# Substitutions in a nanobody designed against a bacterial DUF721 protein

The target is a bacterial DUF721 domain-containing protein.

Target sequence: MSNKARSGRFRTLGEAAKNLLDARLGSKLKDYEAVQAWPDAAGPKIASRCVALGIKSDILYVTVPTKVWFTELKALKKKLILNVNQRVGREVIKDIKFITGSSKRKQ

Starting nanobody, numbered sequentially along the chain: DVQLQASGGGSVQAGGSLRLSCVASQNIYDFPFMGWYRQVPGSQRERVALIANNLPDYAGSVEGRFTISRDNAKNSIYLQMNNLKPEDSAVYYCRALDDEAYWGQGTQVTVSS

Predicted starting complex, target first:
């Protein structure tokens, strides 16, 4: 019994490492695809001021320059989600969170 | 330095239609957001419609009846208002937004029962 458990554990560790690598690569692909799609989904004037940072938990995070921009973009959220997913060709995000850029200060 | 001129208001019976126009003094393609707002005396201005690039958005009270559009060649945005109701009576303003907000002069819309 214990010898079988050790052998299975060894194969399981190798499979676990491969599974972690595959999940990490898949997550990076979704980030890349969403960030690439954002400029076309939002249009050049919005994309020049609002940077897509990536996906976390199917939420695309996007910076906005001011509170007024936040308000306008929040009204368009549903359409922007559809445009991003349509550009990618599949559903990669379920929501967008807009955040202010004030956290860019370093020290 | 940005001037917006709204026009096309008037009086109409309930169920009728009107088309508002707003002409900008500079290229409207340069504005990430443009829209229409309305105000009745004693109330705050409320947004009626927004357009960003090709993405429109509407207040719930006008969804399905109003259509915002823009024509870059004529440097204009429009608001097509169909199936008008007395509660749509207000002064309508256009707005362009980039780093600052620019407002047009109002145009009166009056809808009679």
């Amino acid at each position: 019994m214990s010898n079988k458990a050790r052998s299975g554990r060894f194969r399981t560790l190798g499979e676990a490492a491969k599974n972690l690598l595959d999940a990490r690569l898949g997550s990076k692909l979704k980030d890349y695809e969403a960030v690439q799609a954002w400029p076309d989904a939002a249009g050049p004037k919005i994309a020049s001021r609002c940077v897509a940072l990536g996906i976390k938990s199917d939420i695309l995070y996007v910076t906005v320059p001011t509170k007024v921009w936040f308000t306008e973009l929040k009204a368009l959220k549903k359409k922007l989600i559809l445009n991003v997913n349509q550009r990618v060709g599949r559903e990669v995000i379920k929501d967008i969170k807009f955040i202010t850029g004030s956290s860019k200060r370093k020290q | 330095d940005v001037q917006l001129q709204a026009s096309g208001g008037g009086s109409v019976q309930a169920g009728g239609s009107l088309r508002l126009s707003c002409v900008a003094s500079q290229n409207i393609y340069d504005f990430p957001f443009m829209g229409w707002y309305r105000q009745v005396p004693g109330s705050q201005r409320e947004r009626v419609a927004l357009i960003a690039n090709n993405l429109p958005d509407y207040a719930g009270s006008v969804e399905g009846r109003f259509t915002i559009s823009r024509d870059n060649a004529k440097n204009s945005i429009y608001l097509q208002m169909n199936n008008l109701k007395p509660e749509d009576s207000a002064v309508y303003y256009c707005r362009a937004l980039d780093d600052e907000a620019y407002w047009g002069q109002g145009t009166q819309v009056t809808v009679s029962s």

All structures and all gains, losses and neutral effects are computed, not measured.

## 1. Y29E/L97V

The Y29E/L97V variant is predicted to keep roughly the affinity of the starting nanobody. In CDR1, Tyr29 rests against target Lys45, which glutamate only grazes, while in CDR3 valine retains the leucine's contacts with target Val68 and Glu72. Binder Phe33 gains target Leu76 and binder Asn53 bonds to the backbone of target Ala42, but binder Asp30 loses its salt bridge to Lys45. These shifts may offset one another, and the starting sequence is retained.

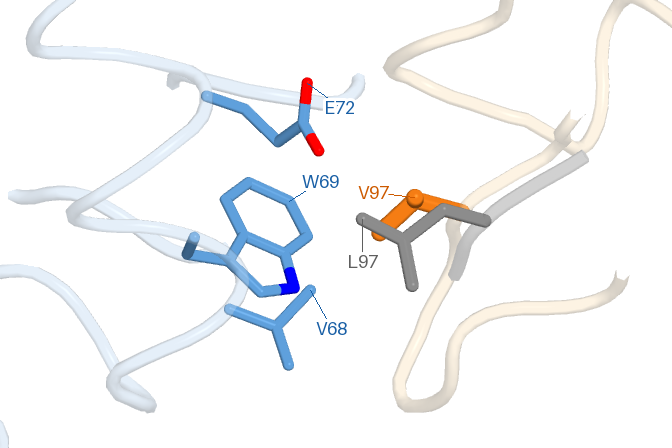
L97V beside target Val68, Trp69 and Glu72, with the old side chain gray, the new one orange and target residues blue. Each close-up shows one of several predicted models, with close polar atoms joined by dashes; some don't hold up in repeat predictions, and the text doesn't count them.

## 2. F33I

In our computational screen, F33I is predicted to weaken binding greatly. Phe33 of CDR1 lies against target Ile46, Trp69, Glu72 and Leu73, a largely hydrophobic patch. The isoleucine variant cannot be placed reliably on the target, which suggests that a smaller, branched side chain cannot replace the broad aromatic ring. Phe33 stays.

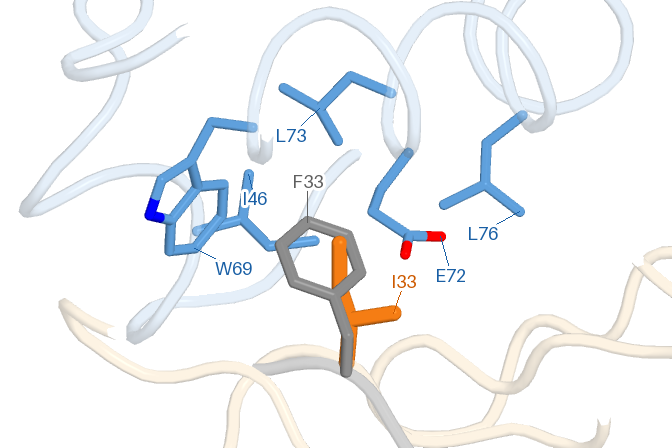
F33I among target Ile46, Trp69, Glu72, Leu73 and Leu76.

## 3. P56I

P56I is expected to strengthen the complex. This CDR2 position hydrogen-bonds to target Lys79 through its backbone both before and after, so the effect is probably indirect. Binder Leu50 now reaches target Glu72 and binder Leu55 reaches target Leu76, although binder Asp30 and Leu97 lose their respective contacts with target Lys45 and Glu72. Removing the proline's constraint may let the loop settle more closely. Ile56 is carried forward.

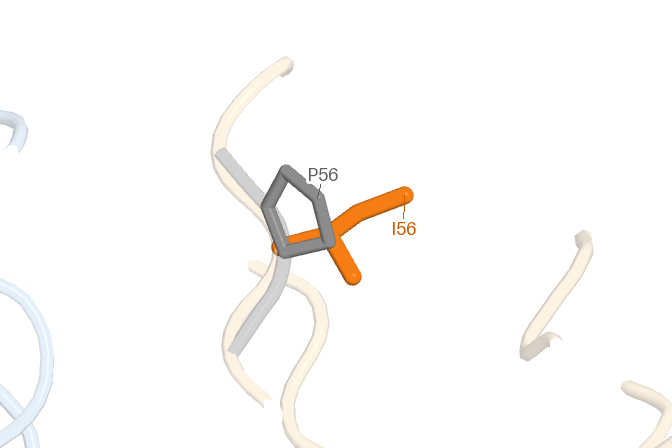
P56I, with no target residue near enough to be drawn.

## 4. N53T/D57N

The N53T/D57N variant is predicted to bind about as well as the best design so far. Threonine gives up the contact of binder Asn53 with target Gly43. Binder Asn57 stays against target Ala75 and bonds to its backbone, while the aspartate's salt bridge to target Lys79 disappears, as does the bond from binder Ile56 to that lysine. The salt bridge thus appears replaceable. Neither substitution is kept.

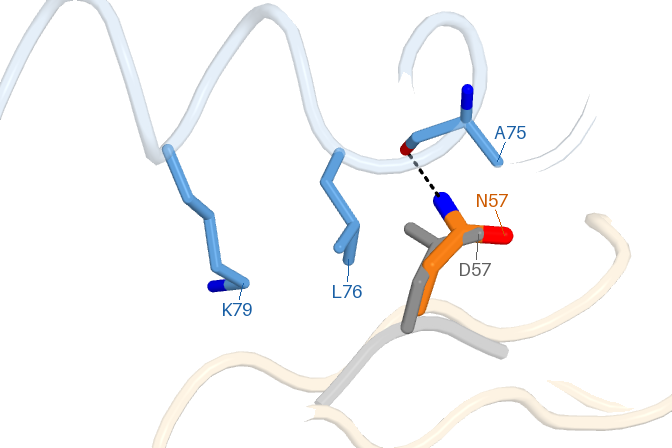
D57N beside target Ala75, Leu76 and Lys79.

## 5. F31L/D57P

The calculations predict much weaker binding for F31L/D57P. Binder Phe31 has no stable target contact, whereas binder Asp57 meets target Ala75 and Lys79. No dependable model of the new complex emerges. Proline may distort the CDR2 backbone, or leucine may support CDR1 less well, but the effects cannot be separated and both are discarded.

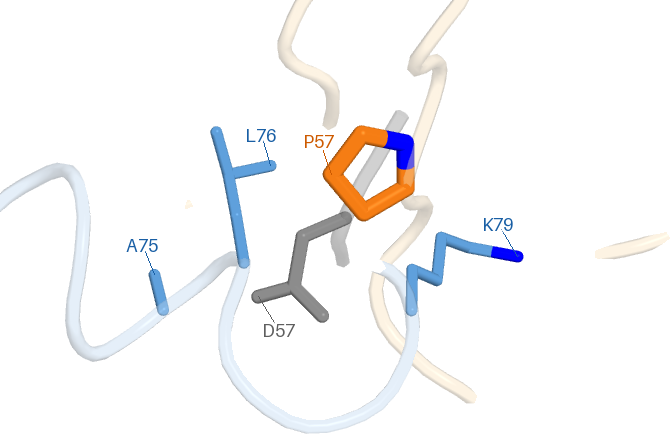
D57P beside target Ala75, Leu76 and Lys79.

## 6. D57Y

D57Y is expected to make the complex more stable. Tyrosine forfeits the salt bridge to target Lys79 but remains against target Ala75. The binder's framework residue Arg47 also gains contact with Ala75 and a hydrogen bond to the backbone of target Thr71. A better fit along this helix may outweigh the lost charge pair. Tyr57 joins Ile56 in the best design so far.

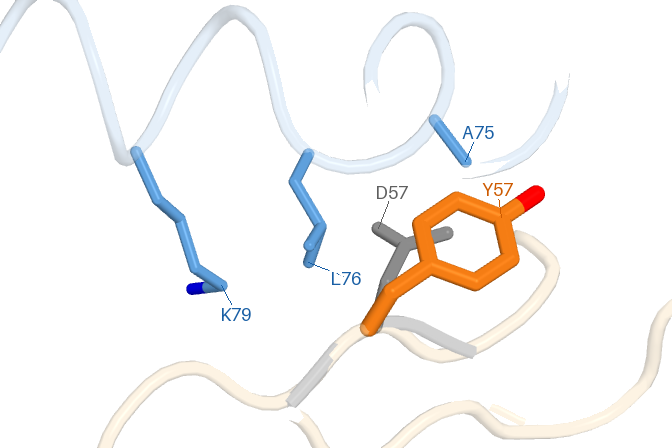
D57Y beside target Ala75, Leu76 and Lys79.

## 7. Y29L

The Y29L variant is predicted to retain about the same affinity. Binder Tyr29 leans on target Lys45 and makes a backbone hydrogen bond to it, whereas leucine hardly reaches it. As the glutamate of design 1 also suggests, this contact seems to contribute little. The substitution is not adopted.

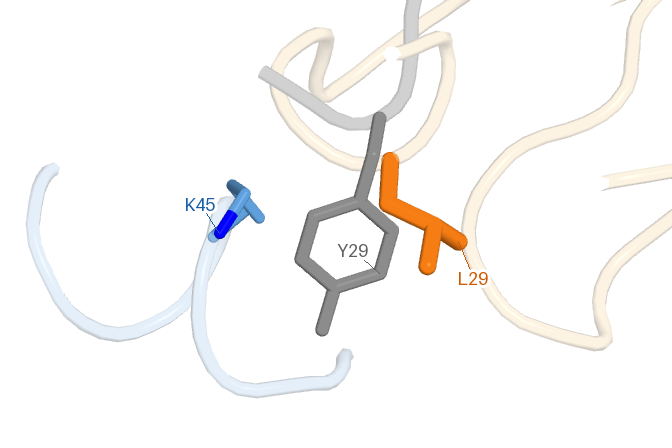
Y29L beside target Lys45.

## 8. F31L/L50M

In our screen, F31L/L50M is predicted to weaken binding. Binder position 31 only brushes target Lys45 with either side chain, and methionine at position 50 keeps the leucine's contacts with target Glu72 and Leu76. Nearby, binder Pro32 loses Lys45 and binder Phe33 loses Leu76, although binder Leu97 gains Glu72. Either substitution might be unsettling CDR1, and neither is kept.

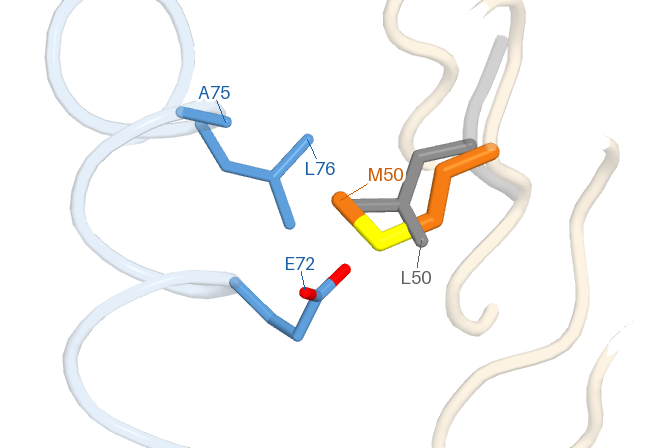
L50M beside target Glu72, Ala75 and Leu76.

## 9. D98G

D98G is expected to leave the strength of the complex essentially unchanged. Asp98 of CDR3 hydrogen-bonds to target Trp69 through its backbone, and glycine makes the same bond, which probably explains why the side chain can be spared. The best design so far retains Asp98.

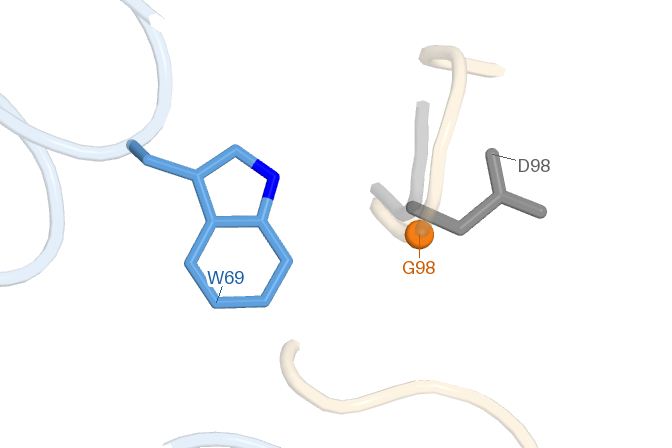
D98G beside target Trp69.

## 10. F33L/Y57F

The F33L/Y57F variant is predicted to lose a great deal of affinity. Binder Phe33 spans target Ile46, Trp69, Glu72, Leu73 and Leu76, but leucine holds only Glu72. Binder Phe57 meets target Ala75 as tyrosine does. The binder's Leu50 and Leu55 also lose packing, while its Pro32 and Leu97 gain some. Given design 2, loss of the ring at position 33 is the likelier cause, though this pair does not isolate it. Both are dropped.

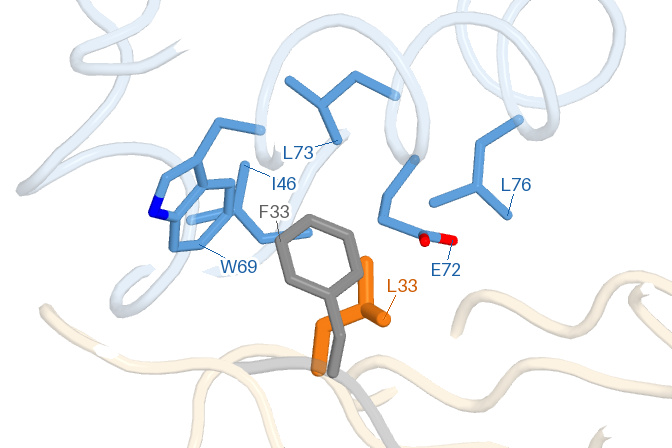
F33L among target Ile46, Trp69, Glu72, Leu73 and Leu76.

## 11. P32M/L97H

Computed binding is far weaker with P32M/L97H. Methionine adds target Ile46 to the proline's contacts with Lys45 and Trp69. Histidine keeps target Val68 but exchanges Trp69 for packing and a hydrogen bond with target Glu72, and binder Asp99 gains a bond to Trp69. However, binder Phe33 loses target Ile46 and Leu76, and binder Arg47 loses its bond to target Thr71. The new side chains may displace more valuable interactions, and they are not retained.

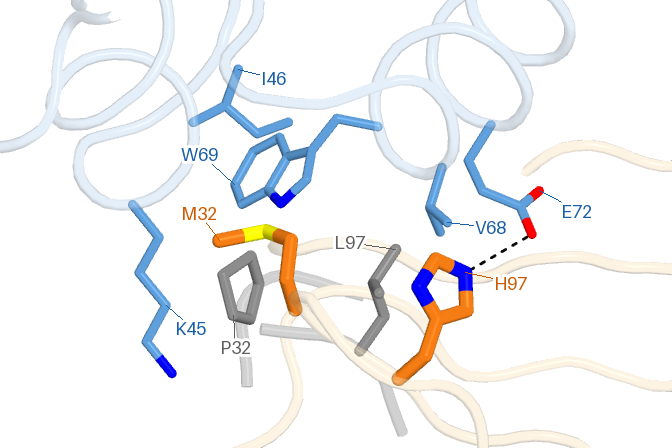
P32M/L97H with target Lys45, Ile46, Val68, Trp69 and Glu72.

## 12. P32A/L97I

P32A/L97I is expected to strengthen the complex. Alanine keeps the proline's contact with target Trp69 but leaves target Lys45, and isoleucine stays on target Val68 while shifting from Trp69 to Glu72. Binder Tyr29 releases Lys45, which now bonds to the backbone of binder Asp30. A small residue beside binder Phe33 and a branched one in CDR3 may fit better, though neither can be credited alone. Both are carried forward with Ile56 and Tyr57.

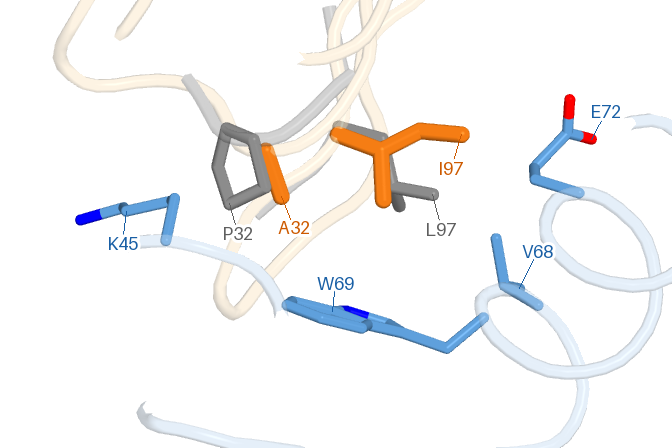
P32A/L97I with target Lys45, Val68, Trp69 and Glu72.

## 13. A32S/L55D

The A32S/L55D variant is predicted to bind much less tightly. Serine preserves the alanine's contact with target Trp69. Binder Leu55 covers target Leu76 and Leu80, whereas aspartate turns to target Lys79 and hydrogen-bonds to Asn83. Binder Asp30 also loses its bond to target Lys45. The polar contact probably fails to repay the lost hydrophobic packing, although serine may share the cost. Neither is adopted.

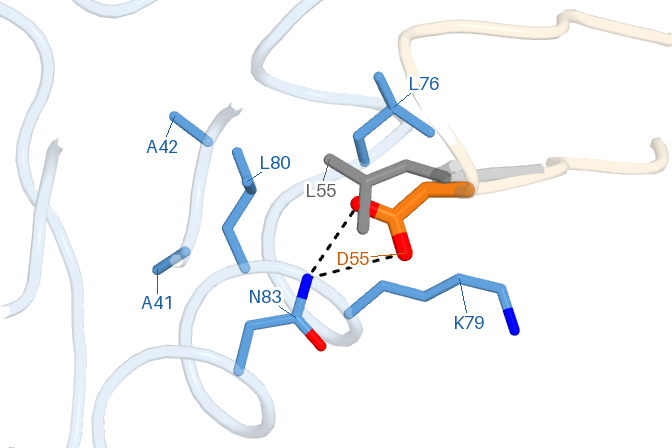
L55D near target Leu76, Lys79, Leu80 and Asn83.

## 14. A32K/L55H

In our screen, A32K/L55H is predicted to weaken binding sharply. Binder Ala32 sits against target Trp69 and binder Leu55 against target Leu76 and Leu80, but the variant's placement is too uncertain to assign new contacts. Lysine may be repelled by target Lys45 and Arg49, and histidine may be too polar for the leucine patch. The pair is set aside.

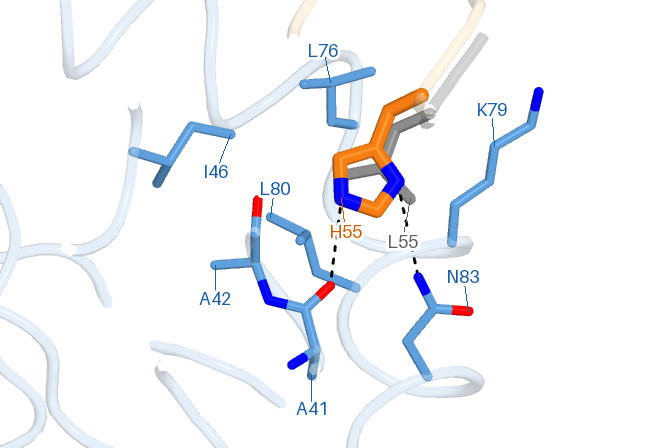
L55H near target Ala42, Ile46, Leu76 and Leu80.

## 15. M34L/D98G

M34L/D98G is expected to leave the complex about as stable as before. Binder position 34 makes no lasting target contact with either residue. Asp98 now has a salt bridge to target Lys45, which glycine loses while preserving the backbone bond to target Trp69. Lys45 returns from binder Asp30 to binder Tyr29, suggesting that its partners are largely interchangeable. Neither substitution is kept.

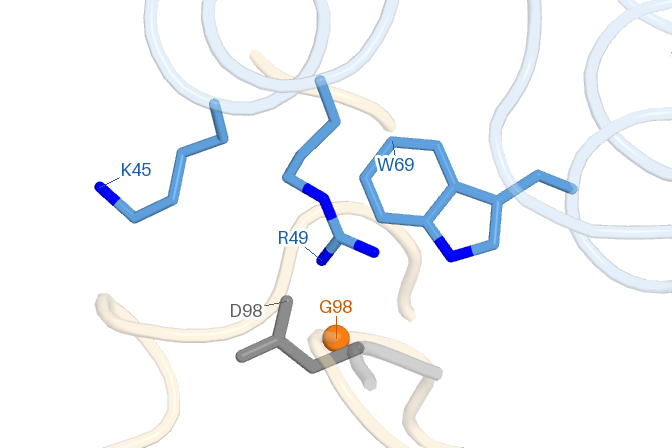
D98G with target Lys45, Arg49 and Trp69.

## 16. Y57L

The Y57L variant is predicted to roughly match the affinity of the best design so far. Leucine adds target Leu76 and Lys79 to the tyrosine's contact with Ala75, and binder Ile56 regains its backbone bond to Lys79. In exchange, binder Arg47 loses target Thr71 and Ala75. The gains and losses appear to balance, so an aromatic ring seems unnecessary here. Tyr57 remains.

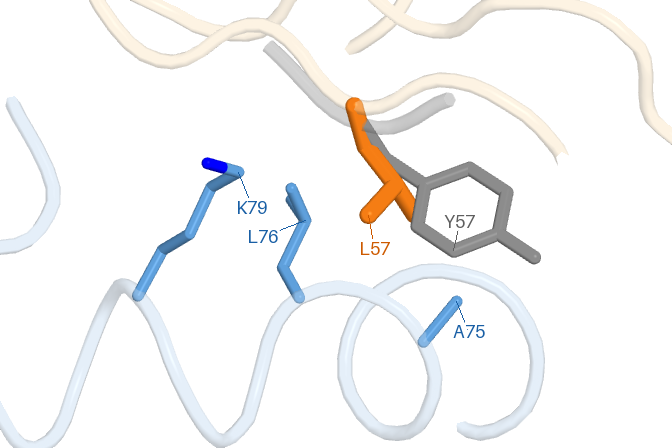
Y57L beside target Ala75, Leu76 and Lys79.

## 17. N53F/I97L

The calculations predict little change in binding for N53F/I97L. Phenylalanine extends the asparagine's contact with target Gly43 to Ala42 and Pro44, and binder Asn54 bonds to target Asn83. The restored binder Leu97 keeps target Val68 and moves from Glu72 back to Trp69. Either the added contacts are worth little or the reversion cancels them. The pair is not carried forward.

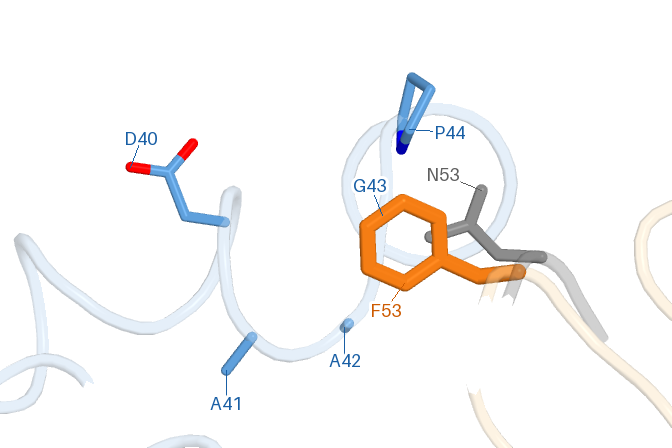
N53F beside target Asp40 through Pro44.

## 18. Y57E

Y57E is expected to have little effect on the strength of the complex. Glutamate trades the tyrosine's packing against target Ala75 for a salt bridge to target Lys79, and the backbone of binder Ile56 bonds to that lysine again. The gain in design 6 therefore seems not to come simply from removing a charge, and the contacts do not explain why glutamate should serve better than aspartate. Tyr57 is retained.

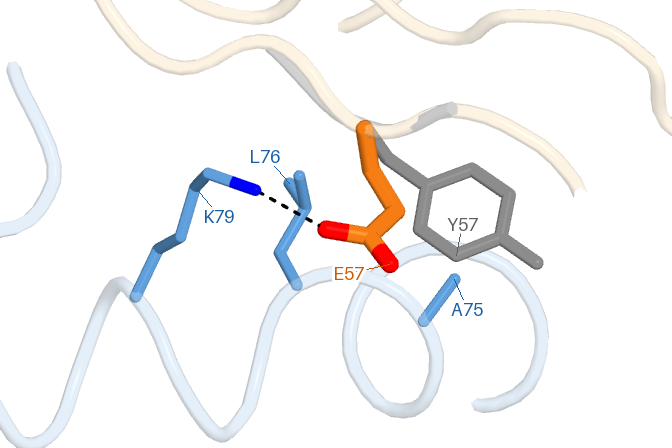
Y57E beside target Ala75, Leu76 and Lys79.

## 19. A52Q

The A52Q variant is predicted to suffer a large loss of affinity. Ala52 of CDR2 lies just within reach of target Ile46 and Leu76. Glutamine presses against Ile46, and the neighboring binder Asn53 loses target Gly43. A longer, polar side chain probably crowds this hydrophobic space, so alanine may be useful precisely because it is small. Ala52 stays.

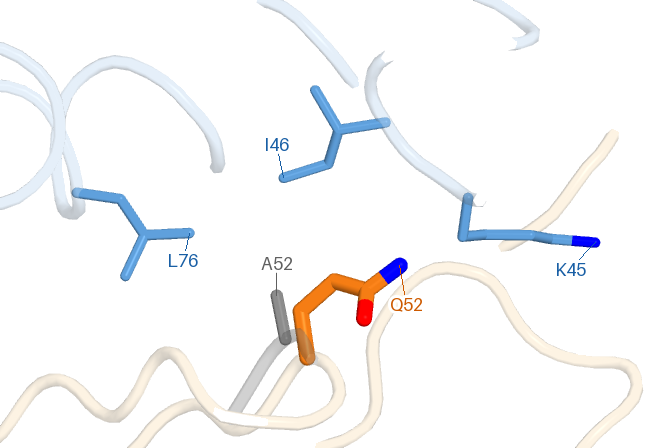
A52Q with target Lys45, Ile46 and Leu76.

## The final design and what the target favors

The best design overall is design 12, which carries P32A/P56I/D57Y/L97I. It is predicted to bind far better than the starting nanobody, and its interface is modelled with confidence.

Final sequence: DVQLQASGGGSVQAGGSLRLSCVASQNIYDFAFMGWYRQVPGSQRERVALIANNLIYYAGSVEGRFTISRDNAKNSIYLQMNNLKPEDSAVYYCRAIDDEAYWGQGTQVTVSS

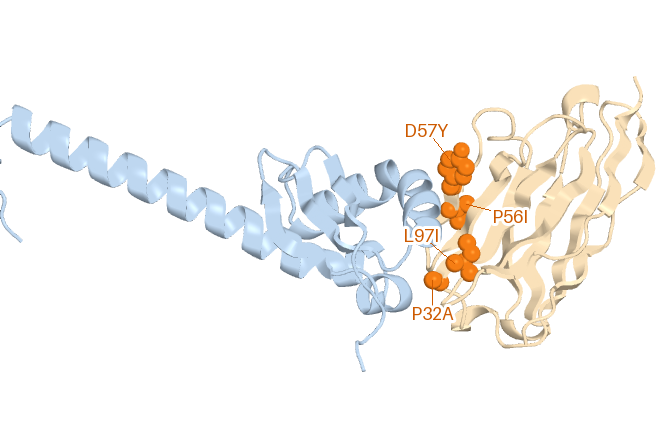
The final complex, with the target pale blue, the binder pale orange and the side chains that differ from the start as orange spheres.

The predictions favor a hydrophobic center built around binder Phe33, whose ring covers target Ile46, Trp69, Leu73 and Leu76. Binder Leu50 and Leu55 extend this surface over target Leu76 and Leu80, and an aliphatic residue at binder position 97 covers target Val68. Polar contacts surround it: binder Tyr37, Arg47 and Arg95 engage target Glu72, and binder Asp99 pairs with target Arg49, although no substitution tests their value.

Elsewhere on the binder, the predictions favor small residues at positions 32 and 52, and isoleucine over proline at 56. Position 57 does about equally well with tyrosine, leucine or glutamate, and positions 29, 53 and 98 appear tolerant. They argue against replacing Phe33 with an aliphatic residue or Ala52 with a long polar one. With less certainty, because the evidence comes from paired substitutions, they also disfavor long side chains at 32 and polar or charged ones at 55. Added contacts alone do not ensure stronger predicted binding, particularly when the packing around Phe33 is disturbed.